User: The target is the Peptidase A2 domain-containing protein from Phellinidium pouzarii.

Target sequence: MRIPVQVKVYGQTVLSNALIDSGAEGKFIDSKFVTKHRIPVRKLVKPIPVHNVDGTPNQNGTITHYTLRPLLFGNKLTMAFLLVTSLGKEDIILGLPWLKQRNPLINWKEGTISIR

Starting nanobody, numbered sequentially along the chain: QVQLVESGGGSVQAGGSLRLSCAASGVTSDDFIMGWFRQAPGKQREFVAAIYDAEGATYYADSVKGRFTITRDNAKNTMYLQMDSLKPEDTAVYYCNAELFEDFEPPQDYWGQGTQVTVSS

Folding the sequences together gives this model.
């Protein structure tokens, strides 16, 4: 399921989509998307080893940076901590930690999410 | 814990102005975002404006740009929404919202009780 998201960056809005994926073990933002939109990042104190969705090691080996961004999901503004890594064709992946944190209401018929 | 108290709502004629205030108490986090949402009868709540002081950034819905100004007084933990050139379409209950992010914990989301703004033609 992909949902529209507005990423708020230095008074500007970047329109994107977030993939909701309960199989992902984190909250991620694509490194190319970060570079393209000049999204500010910070270095992690302790790098995080990461594996691809298929269980193989990520070709970069570790995650070293994150971003903290205001995200607008229709009628809900949130702060999201996102780990910077390569995501292929996805801009943002919101995995199980995000689902646990937000426990959103999902309308599968409408393809919509309500964040409480 | 965190409490948000709105004030400043009321009735005005079209073209008039109102200033909403949202006082926050119990805030212990350095990193949070504050904003305003509104809900007209029979409609879904919609985003109006937000302020993220950590970056000196403000954000507005297209329908209010150039008419509304959001500011924040960090010493008082109070957010303001200056609403100028009001239109009947701005009639709604306005809600103050804050989301606090503490130490990689899930963000905490807080809402005020709402204040009515009515703009008559």

All structures and binding changes here are computed predictions, not experimental observations.

What happens with Tyr52 to Pro and Pro107 to Ala in the binder?

Expert: These sit in the binding loops CDR2 and CDR3, with unknown contacts because the starting nanobody cannot be placed reliably on the target. The pair is expected to hurt. The mutant's placement is also uncertain, so no contact explains why.

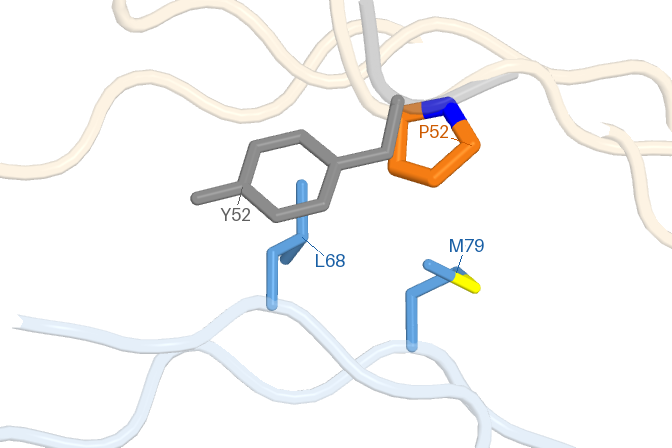
Binder Tyr52 to Pro, overlaid in the mutant's pose, with the old side chain gray, the new one orange and target Leu68 and Met79 blue. Here and below, any dashes link polar atoms that lie close in one sampled model; the text goes by what most predictions agree on, which may be fewer bonds.

User: What about Glu55 to Arg?

Expert: This CDR2 glutamate has no dependable partner in the starting model. Reversing its charge is expected to hurt. The binding arrangement stays unresolved, leaving the cause open.

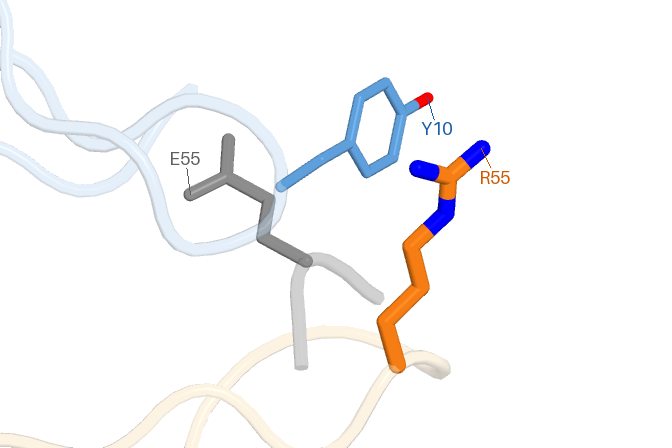
Binder Glu55 to Arg, overlaid near target Tyr10.

User: And Pro107 to Leu?

Expert: This CDR3 proline's contacts are likewise unknown. The modelled interface improves, and the mutant becomes the baseline. The nanobody now takes a definite position, although Leu107 makes no consistent target contact. Removing proline's backbone constraint may let neighboring residues reach their partners.

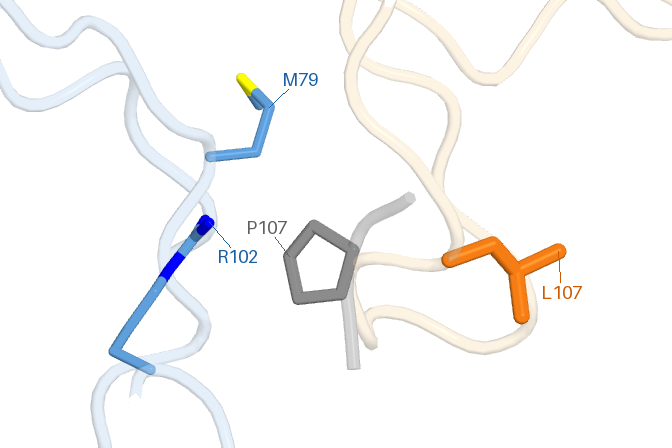
Binder Pro107 to Leu, with target Met79 and Arg102.

User: How do Glu99 to Gln and Glu105 to Pro fare?

Expert: Both are in CDR3. Glu99 forms salt bridges with target Lys76 and Arg102, and hydrogen bonds with Thr78 and the Met79 backbone. Glu105 pairs with target Lys27 and hydrogen bonds to Gln101. The modelled interface deteriorates sharply. No reliable pose remains, plausibly because two negative charges facing basic residues are gone.

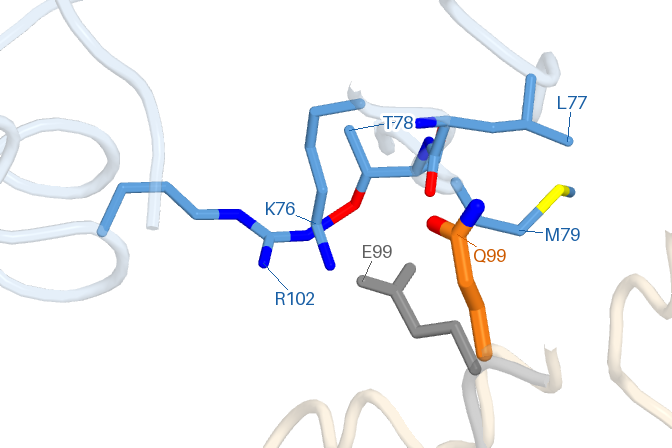
Binder Glu99 to Gln, overlaid near target Lys76, Thr78 and Arg102.

User: What about Tyr59 to Asp with Glu99 to Lys?

Expert: Tyr59 in CDR2 lies along target Lys8 through Gly11 and hydrogen bonds to the Tyr10 backbone, while binder Glu99 bridges target Lys76 and Arg102. These replacements are expected to hurt greatly. Placement becomes uncertain: lysine probably repels the basic pair, and aspartate lacks the ring's packing surface.

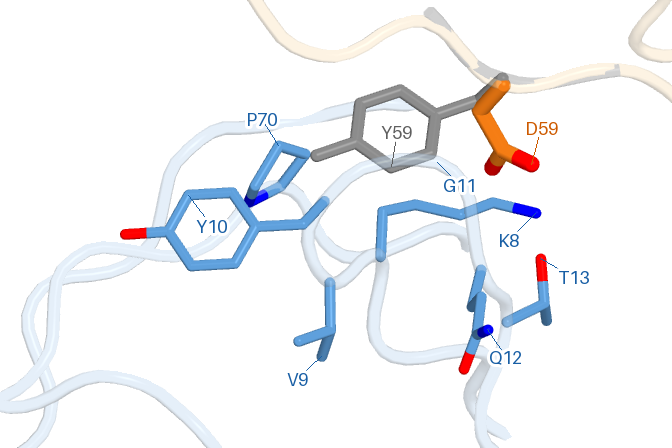
Binder Tyr59 to Asp, overlaid near target Lys8 through Thr13 and Pro70.

User: And Pro106 to Met with Asp109 to Met?

Expert: In CDR3, Pro106 rests against target Gln101 and Arg102, and Asp109 forms a salt bridge with target Lys76. The modelled interface deteriorates, leaving no clear pose. Either the lost charge or a looser loop could be responsible.

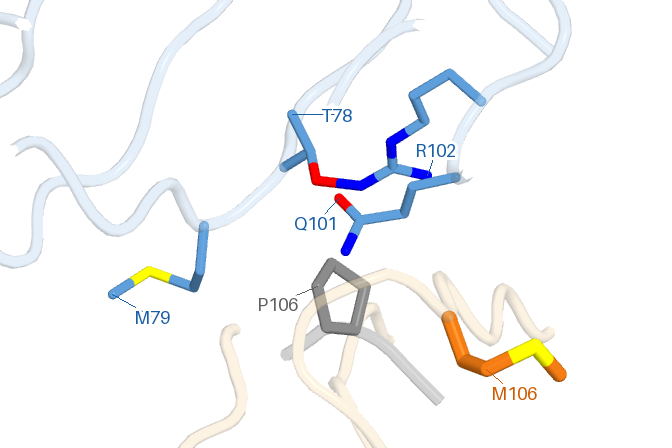
Binder Pro106 to Met, overlaid near target Gln101 and Arg102.

User: What do Ile33 to Leu and Glu105 to Pro do?

Expert: Ile33 in CDR1 touches a hydrophobic target patch of Pro70, Leu77 and Met79, and binder Glu105 engages target Lys27 and Gln101. The combination is expected to hurt. The nanobody no longer docks convincingly, perhaps through losing glutamate's polar contacts, though the two effects cannot be separated.

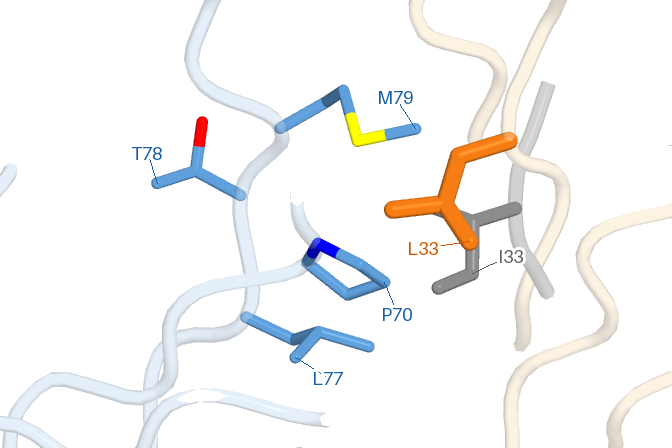
Binder Ile33 to Leu, with target Pro70, Leu77 and Met79.

User: How about Ala57 to Ser with Glu99 to Gln?

Expert: Ala57 in CDR2 sits against target Tyr10, and binder Glu99 pairs with target Lys76 and Arg102. Here the modelled interface deteriorates severely, and the pose is unresolved. A hydroxyl beside the tyrosine might compound the loss of charge.

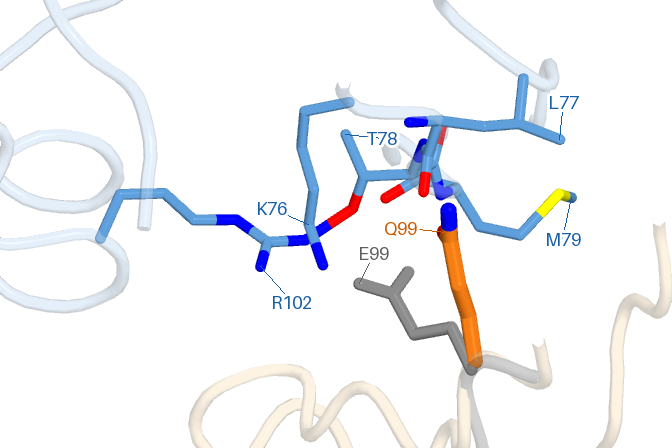
Binder Glu99 to Gln, overlaid near target Lys76 through Met79 and Arg102.

User: What does Glu99 to Gln do alone?

Expert: The glutamate holds those same salt bridges, plus hydrogen bonds to target Thr78 and Met79. Replacing it is expected to hurt, though less than in the paired mutants. Docking is again uncertain, suggesting that this baseline relies on the charge.

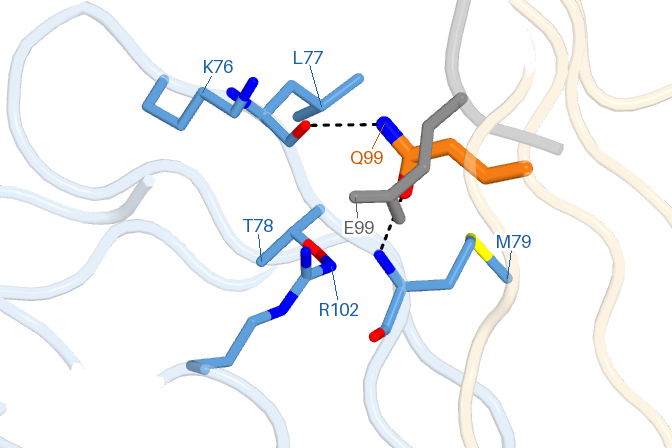
Binder Glu99 to Gln, with target Lys76, Thr78, Met79 and Arg102.

User: And Ile33 to Ser with Phe104 to Met?

Expert: Ile33 covers target Pro70, Leu77 and Met79, while Phe104 in CDR3 meets target Tyr66, Leu68 and Phe81. The modelled interface deteriorates greatly. No trustworthy placement survives, possibly because a small polar residue and a flexible chain fit these nonpolar patches poorly.

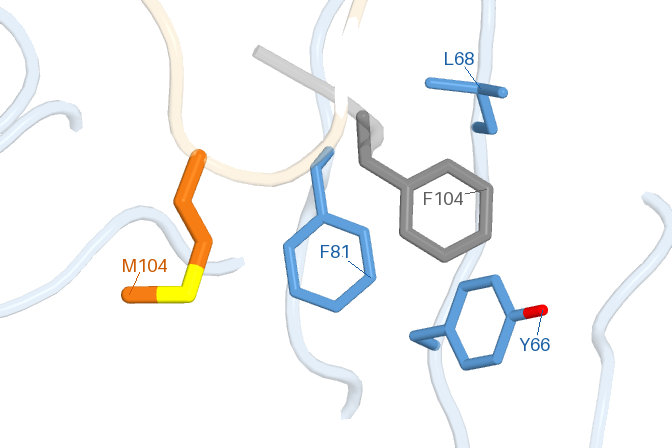
Binder Phe104 to Met, overlaid near target Tyr66, Leu68 and Phe81.

User: What about Asp109 to Glu?

Expert: Asp109 pairs with target Lys76. Lengthening it is expected to hurt. The salt bridge persists, but the nanobody shifts: its Phe47 gains contact with target Leu77, its Ile33 loses that contact, and its Phe37 leaves target Leu72 and Asn75. The lost packing may outweigh the gain.

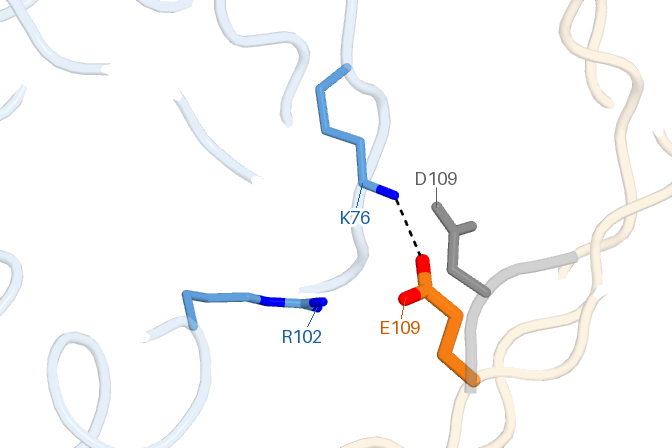
Binder Asp109 to Glu, with target Lys76 and Arg102.

User: How does Ile33 to Leu fare with Glu99 to Gln?

Expert: Ile33 touches target Pro70, Leu77 and Met79, and binder Glu99 engages target Lys76, Thr78, Met79 and Arg102. The modelled interface improves, and both replacements join Leu107 in the baseline.

In a shifted pose, Leu33 retains target Leu77 and Met79. Gln99 gives up the salt bridges but hydrogen bonds to target Thr78 and the backbones of Leu77 and Met79. Binder Asp31 gains a salt bridge with target Arg42. In the framework, Glu46 touches target Asn75 and Phe47 forms a backbone hydrogen bond with it, while binder Phe37 loses target Leu72, Asn75 and Leu77.

An amide can both donate and accept hydrogen bonds, which suits an exposed strand backbone. Since glutamine alone is unfavorable, Leu33 probably permits the position that makes it useful.

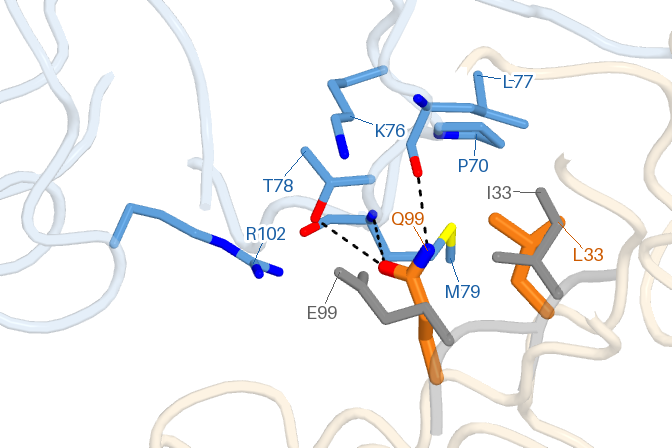
Binder Ile33 to Leu and Glu99 to Gln, with target Pro70, Lys76 through Met79 and Arg102.

User: What about Ala57 to Gln with Tyr59 to Phe?

Expert: Ala57 now grazes target Tyr10 and Gly11. Binder Tyr59 rests on target Lys8 and Gly11, hydrogen bonding to the latter's backbone. The pair is expected to hurt badly. The pose becomes unreliable, perhaps from crowding at position 57, loss of the tyrosine hydroxyl, or both.

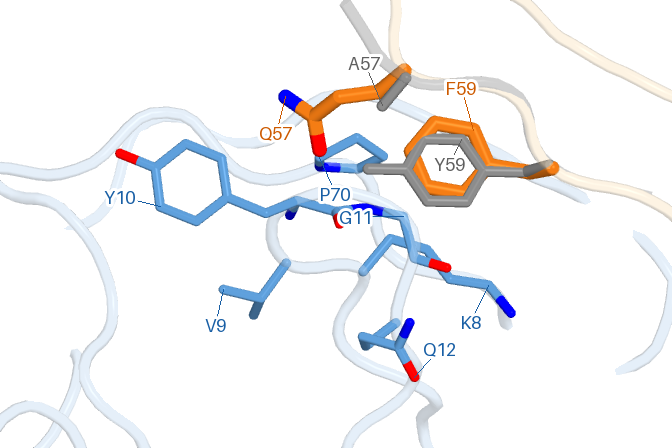
Binder Ala57 to Gln and Tyr59 to Phe, overlaid near target Lys8 through Gln12 and Pro70.

User: And Leu33 to Tyr?

Expert: Leu33 lies against target Leu77 and Met79. With tyrosine, the modelled interface deteriorates sharply and has no settled arrangement. The ring is probably too bulky for this patch.

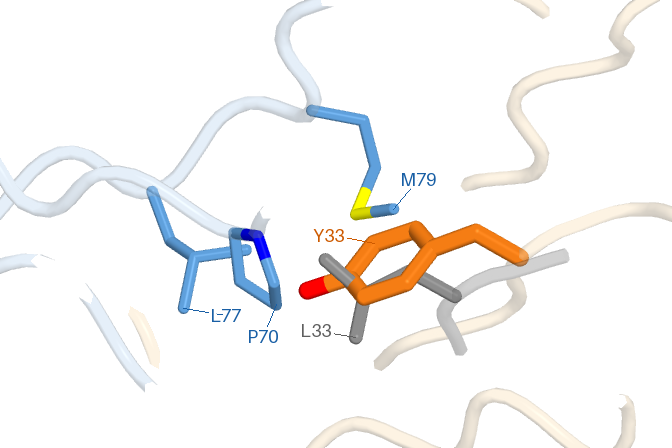
Binder Leu33 to Tyr, with target Pro70, Leu77 and Met79.

User: What happens with Phe104 to Pro and Leu107 to Asp?

Expert: Phe104 contacts target Leu44 and Phe81, and binder Leu107 now touches target Gln101. The replacements are expected to hurt. Asp107 keeps that contact and adds a salt bridge to target Lys27, while binder Tyr59 reaches target Pro70. However, Pro104 has no lasting partner, and binder Gln99 loses its hydrogen bond to target Thr78. The new charge pair apparently cannot compensate.

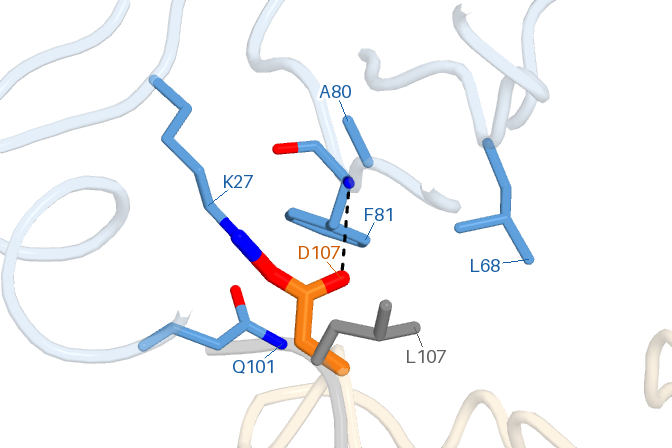
Binder Leu107 to Asp, overlaid near target Lys27, Phe81 and Gln101.

User: How about Phe32 to Thr with Asp109 to Glu?

Expert: Phe32 in CDR1 has no regular target contact, and Asp109 now pairs with target Arg102. This mutant is expected to help and becomes the baseline. Thr32 also lacks a steady partner, but Glu109 reaches both Lys76 and Arg102 on the target. The extra length, unfavorable earlier, may suit the shifted pose now that binder position 99 is neutral. Thr32 could also contribute indirectly.

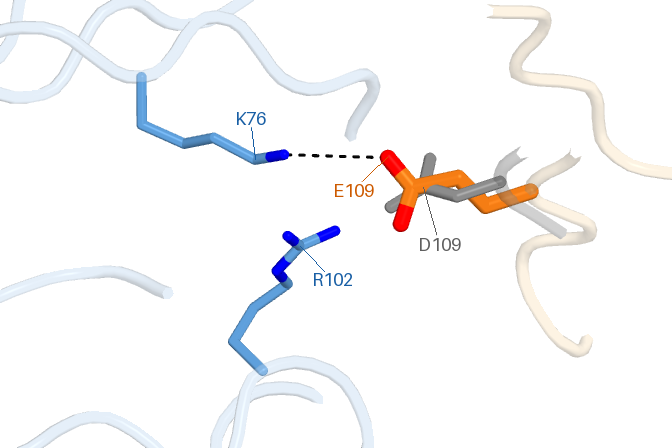
Binder Asp109 to Glu, shown with target Lys76 and Arg102.

User: What does Leu33 to Gln do?

Expert: In this baseline, Leu33 touches target Pro70, Leu77 and Met79. The modelled interface deteriorates greatly, with no dependable placement. Glutamine is similar in size, so its polarity against a hydrophobic patch is the likely problem.

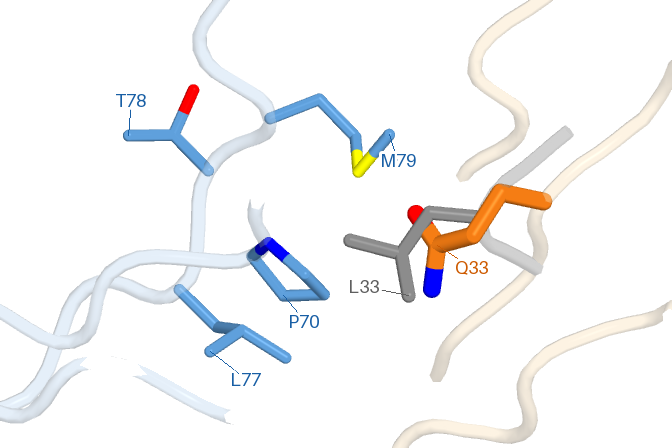
Binder Leu33 to Gln, overlaid near target Pro70, Leu77 and Met79.

User: And Ala57 to Pro?

Expert: Ala57 only brushes target Tyr10 and Gly11. Proline is expected to hurt severely, and the docking becomes ambiguous. Such light contacts hardly explain this, but proline might distort CDR2 and displace nearby Tyr59.

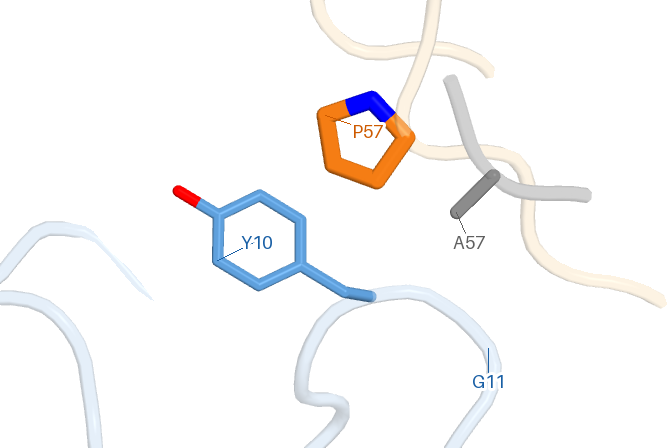
Binder Ala57 to Pro, with target Tyr10 and Gly11.

User: What about Ala54 to Pro with Glu105 to Pro?

Expert: Ala54 in CDR2 just reaches target Arg42, and binder Glu105 pairs with target Lys27. The modelled interface deteriorates. Neither proline keeps a stable contact. Binder Ala57 settles against target Tyr10, but binder Glu55 loses its hydrogen bond to that residue's backbone. Losing this bond and the salt bridge may explain the result.

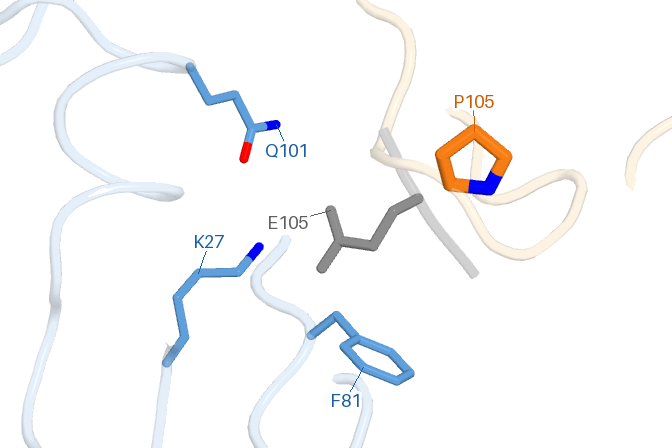
Binder Glu105 to Pro, with target Lys27, Phe81 and Gln101.

User: Which design is best overall?

Expert: It carries Phe32 to Thr, Ile33 to Leu, Glu99 to Gln, Pro107 to Leu and Asp109 to Glu. Its modelled interface improves greatly over the start and is predicted with confidence.

Final sequence: QVQLVESGGGSVQAGGSLRLSCAASGVTSDDTLMGWFRQAPGKQREFVAAIYDAEGATYYADSVKGRFTITRDNAKNTMYLQMDSLKPEDTAVYYCNAQLFEDFEPLQEYWGQGTQVTVSS

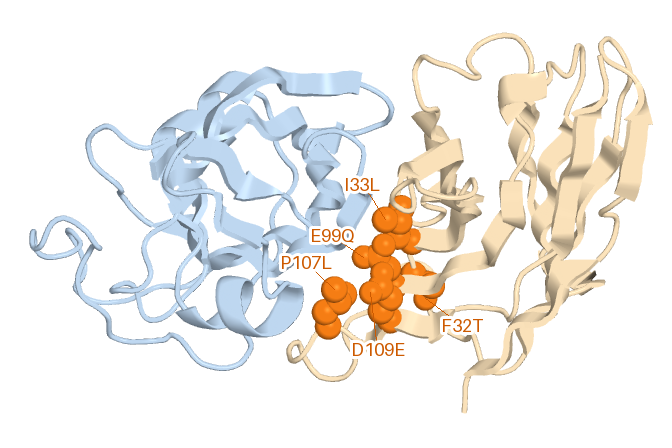
The final complex, with the target pale blue, the binder pale orange and side chains that differ from the start as orange spheres.

User: What does this target want from a binder?

Expert: The predictions favor hydrophobic packing and hydrogen bonding around the target strand from Lys76 to Phe81. Binder position 33 suits a medium aliphatic side chain against target Pro70, Leu77 and Met79, ideally leucine paired with Gln99 to bond the strand's backbone. Binder aromatics extend the packing: Tyr52 on target Pro70 and Met79, Phe101 on target Leu68 and Met79 through Phe81, and Phe104 on target Phe81. Framework Phe37, Glu46 and Phe47 meet target Asn75 through Leu77, although these positions and Phe101 are untested by replacement.

Around this center, the predictions favor binder acids facing target bases: Asp31 with Arg42, Glu55 with Arg69, Glu105 with Lys27, and Glu109 with Lys76 and Arg102. They also favor keeping small Ala57 and hydrogen-bonding Tyr59 beside the target's turn at Tyr10 and Gly11, and leucine over proline at binder position 107.

They argue against polar or bulky residues at binder position 33 and proline at 57. Paired replacements also cast doubt on lysine at 99 and proline at 52, 54, 104 or 105. Context matters too: Gln99 and Glu109 are each expected to hurt alone on an earlier baseline, yet both belong to the best predicted combination.